# A Nanobody Interface with Photoactive Yellow Protein

The target was bacterial photoactive yellow protein: MNTLAFGKTDVENVLSKMNDAQLNKLAFGAIELDATGKILKYNAVEGAITGRDPKAVIGKSFFTEVAPCTNRPEFKGVFDAGVRSKNLNTMFEYVFDHQMKPTKVKIHMKRAISGDTYWVFVKRV

The starting nanobody, numbered sequentially along its chain rather than by an antibody scheme, was: DVQLQASGGGSVQAGGSLRLSCVASQNVLSMKLMGWYRQVPGSQRERVALITSRDTDYAGSVEGRFTISRDNAKNSIYLQMNNLKPEDSAVYYCRAIKNSDYWGQGTQVTVSS

All structures and all gains or losses in binding were computed, and none was checked by experiment.

## CDR3 and the target strand

The I97L/D101Y mutant ranked far below the starting design, which remained the current lead. In the binder's CDR3, Ile97 had rested against target Val78 and Phe92. Binder Asp101 had touched Phe92 and hydrogen-bonded to the backbone of target Met91 and Glu93. The mutant could not be placed reliably on the target, so its new contacts were unknown.

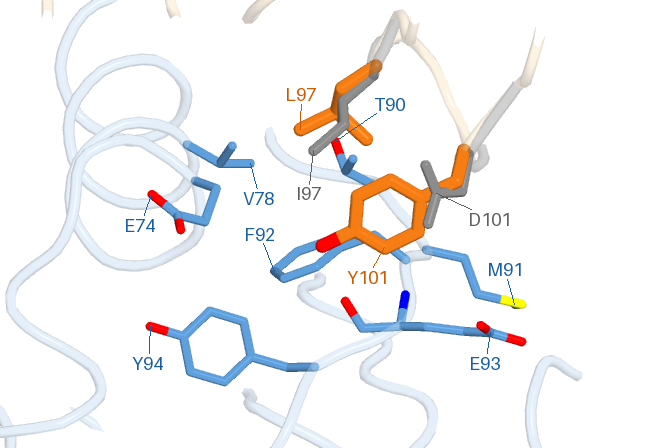
I97L/D101Y overlaid on the earlier pose near target Val78, Phe92 and Glu93, with old side chains gray, new ones orange and target residues blue. Here and below, any dashes link polar atoms that lie close in one sampled model; only those that persist from model to model count as bonds in the text.

With D101Y alone, predicted binding was again greatly reduced. The binding mode became uncertain even with binder Ile97 intact. Aspartate's short carboxylate is well suited to accepting a hydrogen bond from a nearby backbone, and tyrosine probably could not reproduce that link to target Glu93.

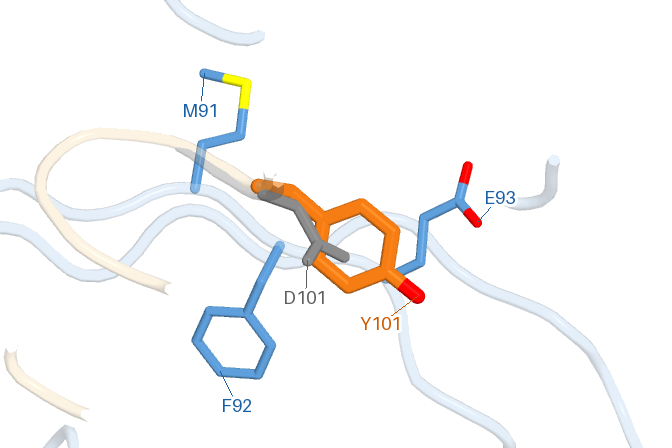
D101Y overlaid on the earlier pose beside target Met91, Phe92 and Glu93.

## The target's loop and helix

The L33A/R54Q mutant was inferior by the score. Binder Leu33, in CDR1, had lain against the target's loop residues Pro73 and Glu74, while Arg54, in CDR2, had touched helical target Arg84 despite their like charges. Any relief of repulsion may have been outweighed by lost contact surface, but no dependable model showed which edit mattered.

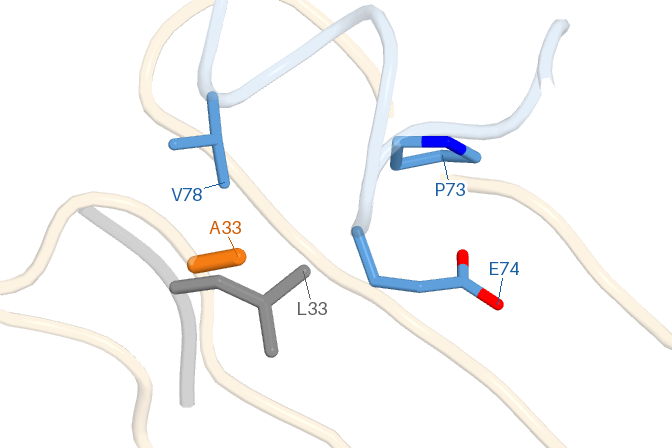
L33A beside target Pro73, Glu74 and Val78.

## Contacts on both sides of the site

Combining R54Y/D101W sharply reduced predicted binding and left the complex poorly defined. Aromatic rings replaced both the binder's contact with target Arg84 and its carboxylate near Glu93. Tyrosine can stack with arginine, but the loss of binder Asp101 could have masked any such benefit.

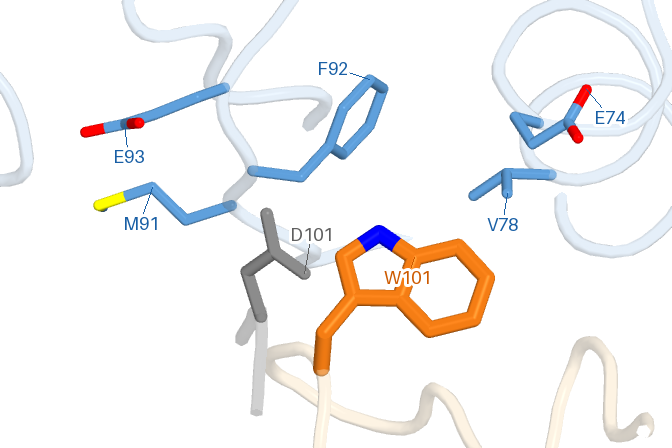
D101W near target Met91, Phe92 and Glu93.

L50A/N99Y ranked much lower than the current lead, with no settled orientation. Binder Leu50, in CDR2, had covered target Pro73 and Glu74, and Asn99 had paired backbone to backbone with target Met91. Alanine offered less nonpolar surface, while tyrosine, though it retained the backbone groups, may have altered the shape of CDR3.

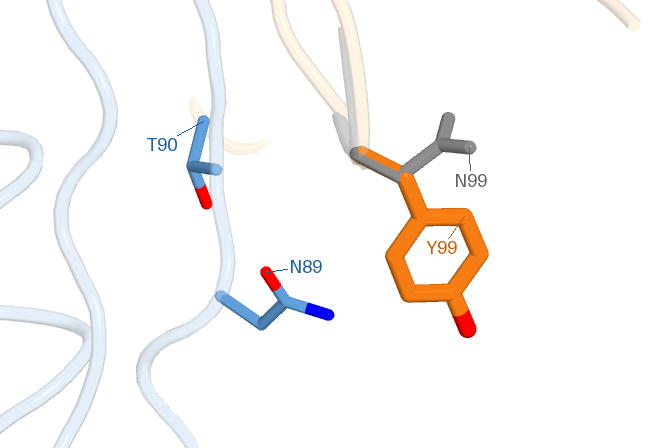
N99Y near target Asn89 and Thr90.

The L50I/D57S mutant was markedly inferior by the score. Binder Asp57 had formed a salt bridge with target Arg72 and touched Pro73. Serine removed that charge, and isoleucine moved the branch of the binder side chain facing Pro73 and Glu74. Either might explain why no reliable complex emerged.

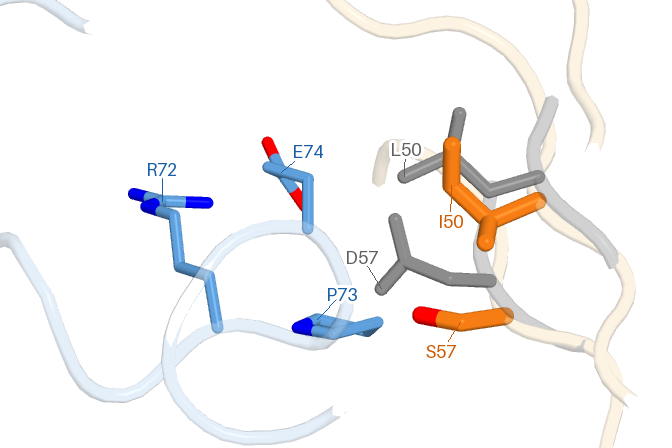
L50I/D57S beside target Arg72, Pro73 and Glu74.

For L33N/S100Q, predicted binding was heavily reduced and the placement was doubtful. Binder Ser100 had only grazed target Met91, whereas Leu33 had sat against Pro73 and Glu74. A polar amide seemed a poor partner for the proline ring, although the longer glutamine could also have disturbed CDR3.

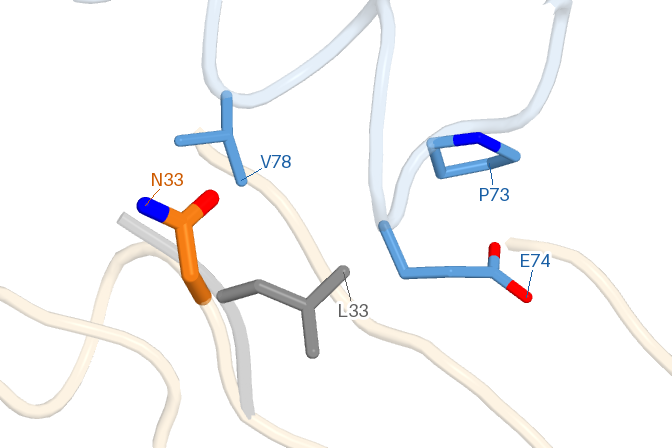
L33N overlaid on the earlier pose near target Pro73, Glu74 and Val78.

L50Y/D101E ranked far lower and gave no trustworthy model. Tyrosine added bulk where binder Leu50 had met target Pro73 and Glu74. Glutamate kept the charge of binder Asp101 but extended it by one carbon, possibly too far for the bond to target Glu93. The two effects could not be separated.

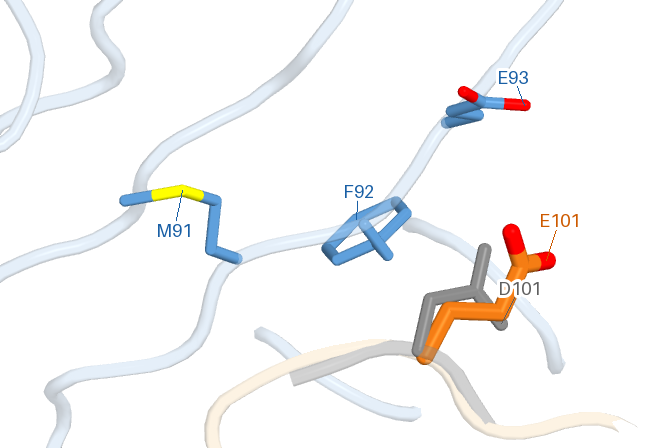
D101E overlaid on the earlier pose beside target Met91, Phe92 and Glu93.

The single edit D101L also left predicted binding greatly reduced, with the interface unresolved. Leucine resembles aspartate in shape and might have suited target Phe92, but its side chain cannot hydrogen-bond. Together, the four replacements suggested that this binder position needed both polarity and a short reach.

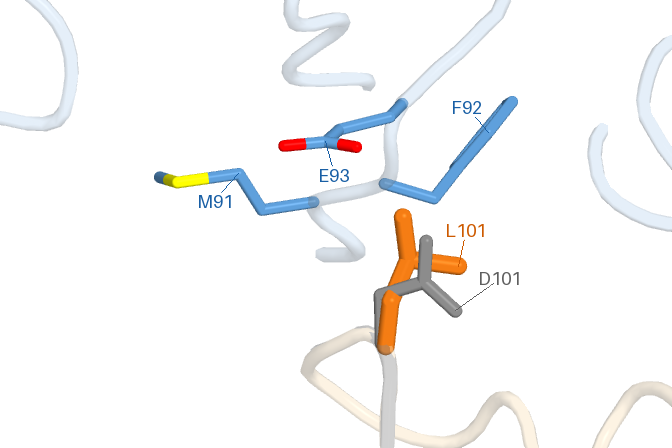
D101L overlaid on the earlier pose beside target Met91, Phe92 and Glu93.

## Around the target's Pro73 loop

The L33F/S100G mutant was superior by the score and became the current lead. Binder Phe33 met target Pro73 and Glu74 as leucine had, and Gly100, like serine, only brushed Met91. Elsewhere, binder Lys32 gained contact with target Ala81, and framework Arg47 traded its contact with target Arg72 for a contact and salt bridge with Glu74. Binder Leu50 lost touch with Glu74.

Aromatic faces often associate well with proline, and the new charge pairing was plausibly favorable. Glycine may also have let CDR3 relax, so neither edit could take sole credit.

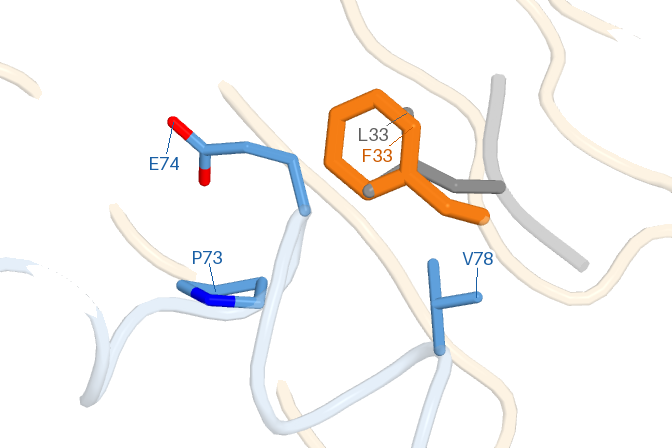
L33F beside target Pro73, Glu74 and Val78.

F33L/R54Y ranked far below this new lead and lacked a convincing pose. It restored leucine opposite target Pro73 and Glu74 and put tyrosine opposite Arg84. Because binder Arg54 changed too, the result did not isolate the value of the phenylalanine.

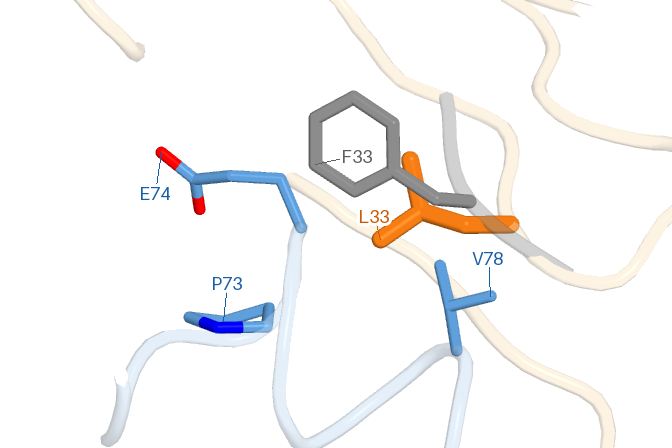
F33L beside target Pro73, Glu74 and Val78.

D57V was far inferior by the score, and its contacts could not be assigned. Valine could not maintain the salt bridge from binder Asp57 to target Arg72. As with the earlier serine, the likely cost was leaving that arginine without its acidic partner.

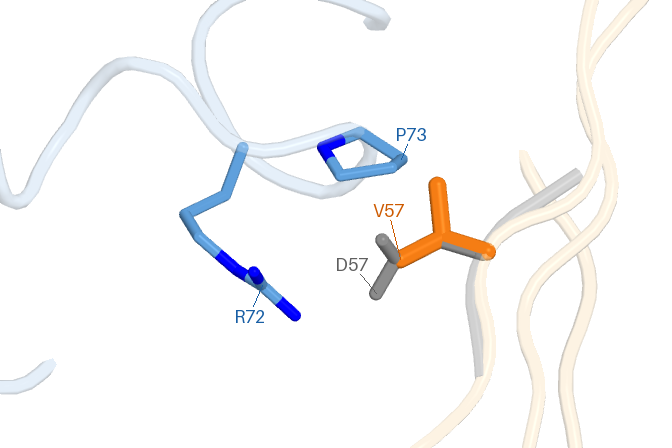
D57V overlaid on the earlier pose near target Arg72 and Pro73.

Predicted binding was strongly reduced by T52M/R54Q, with no clear arrangement of the two proteins. Binder Thr52, in CDR2, had nestled against target Pro73, where methionine may have been too long. Glutamine again removed the like charge opposite target Arg84, and again the mutant carrying it did not benefit overall.

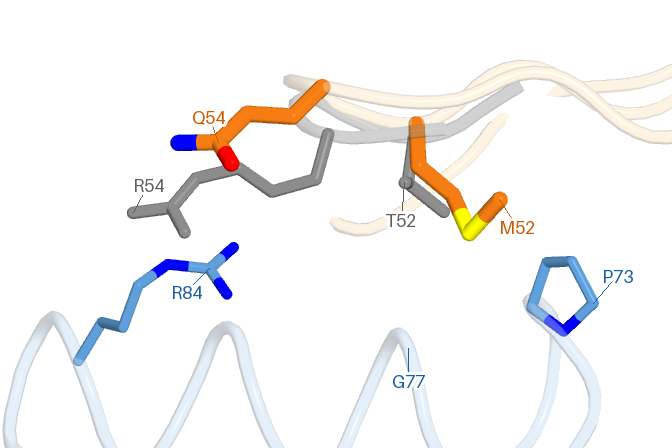
T52M/R54Q overlaid on the earlier pose near target Pro73, Gly77 and Arg84.

## CDR1 outside the contact surface

With L29S, predicted binding was improved, and this mutant became the current lead, retaining L33F/S100G. Neither leucine nor serine at binder position 29 made a persistent contact with the target, so direct contacts did not explain the gain. An indirect effect on the shape of CDR1 was one possibility.

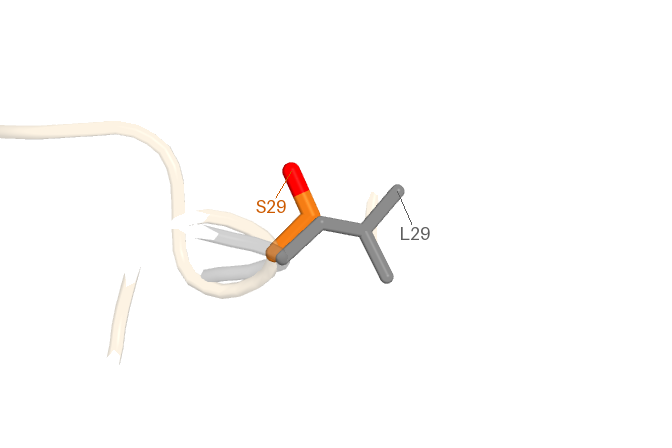
L29S, with no target residue close enough to be drawn.

## Side chains facing Pro73 and the strand

T52S ranked much lower than the current lead and could not be positioned with confidence. The edit kept the hydroxyl of binder Thr52 and removed only a methyl group. That small nonpolar group may have supported the contact with target Pro73 or the local shape of CDR2.

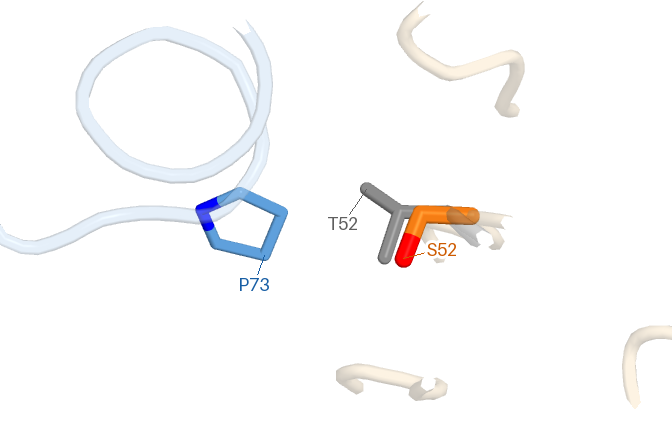
T52S overlaid on the earlier pose beside target Pro73.

The T52I/R95K mutant was greatly inferior by the score, and its binding mode was unclear. Isoleucine kept threonine's branching near target Pro73 but was larger and had no hydroxyl. In the binder's CDR3, Arg95 had hydrogen-bonded to the backbone of target Glu93, and lysine preserved the charge with a shorter reach and fewer donor groups. Either change could have contributed.

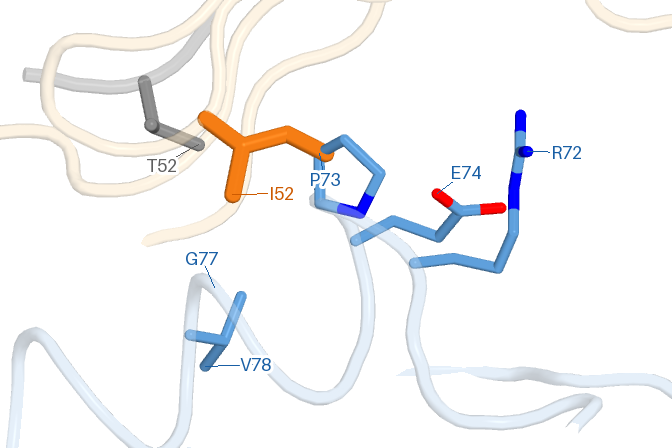
T52I overlaid on the earlier pose near target Pro73, Glu74 and Gly77.

F33Y/I97A substantially reduced predicted binding and yielded no dependable pose. Tyrosine added a hydroxyl to the binder ring facing target Pro73 and Glu74. Alanine removed most of the side chain that had touched target Val78 and Phe92. A gap at that hydrophobic patch was a plausible cause, but tyrosine was not tested separately.

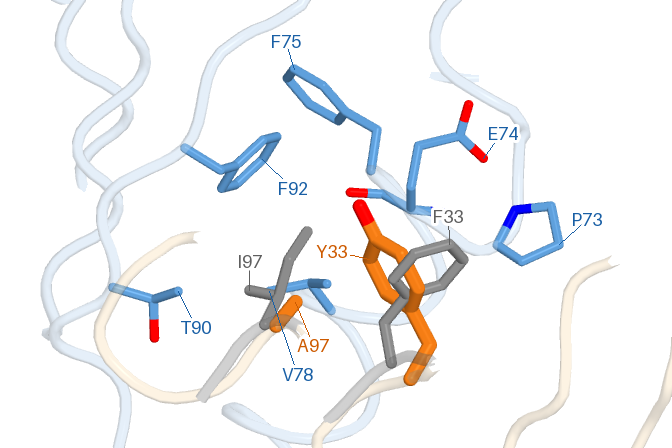
F33Y/I97A overlaid on the earlier pose near target Pro73, Glu74, Val78 and Phe92.

F33K ranked far lower, and the model no longer defined an interface. Lysine might in principle have paired with target Glu74, but it gave up the ring that had lain against Pro73. This suggested that nonpolar surface mattered more than charge at binder position 33.

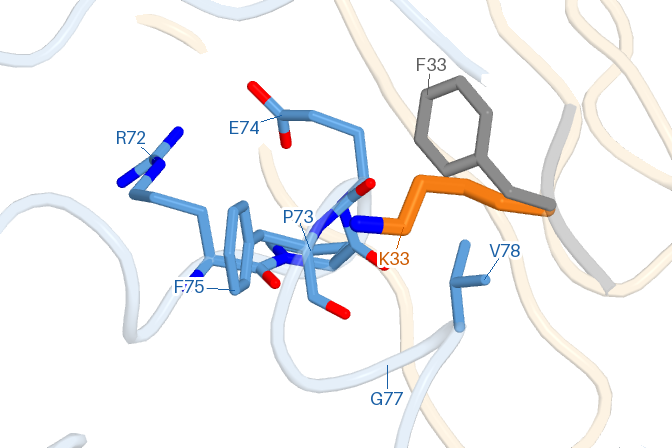
F33K overlaid on the earlier pose near target Arg72, Pro73 and Glu74.

## What the target asked of a binder

The best design carried L29S/L33F/S100G and ranked far higher than the start, with a moderately confident predicted interface: DVQLQASGGGSVQAGGSLRLSCVASQNVSSMKFMGWYRQVPGSQRERVALITSRDTDYAGSVEGRFTISRDNAKNSIYLQMNNLKPEDSAVYYCRAIKNGDYWGQGTQVTVSS

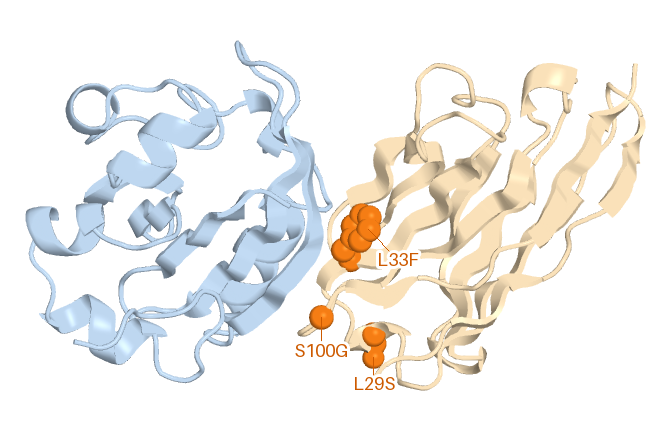
The final complex, with the target pale blue, the binder pale orange and side chains that differ from the start shown as orange spheres.

Along the target strand, the predictions favored backbone recognition. Binder Lys98 hydrogen-bonded to target Thr90, Asn99 and Asp101 to Met91, and Arg95 and Asp101 to Glu93. The short, acidic Asp101 had the clearest support, since single aromatic and aliphatic replacements both ranked far lower. Nearby, hydrophobic binder Ile97 covered target Val78 and Phe92, and binder Lys32 rested on Val78 and Ala81.

Around target Pro73, the predictions favored closely fitted, largely nonpolar surfaces from binder Phe33, Leu50 and Thr52, bordered by salt bridges from binder Asp57 to target Arg72 and from binder Arg47 to target Glu74. In the final model, binder Arg47 also hydrogen-bonded to target Tyr94, and binder Ser53 to target Arg84. Binder Arg54 stayed beside Arg84 despite the like charge, though its replacements were only tested alongside other edits.

Away from the main contacts, the predictions favored serine at binder position 29 and accepted glycine at 100. The clearest changes to avoid were a positive charge at 33, trimming Thr52 to serine, and nonpolar replacements of Asp57 or Asp101.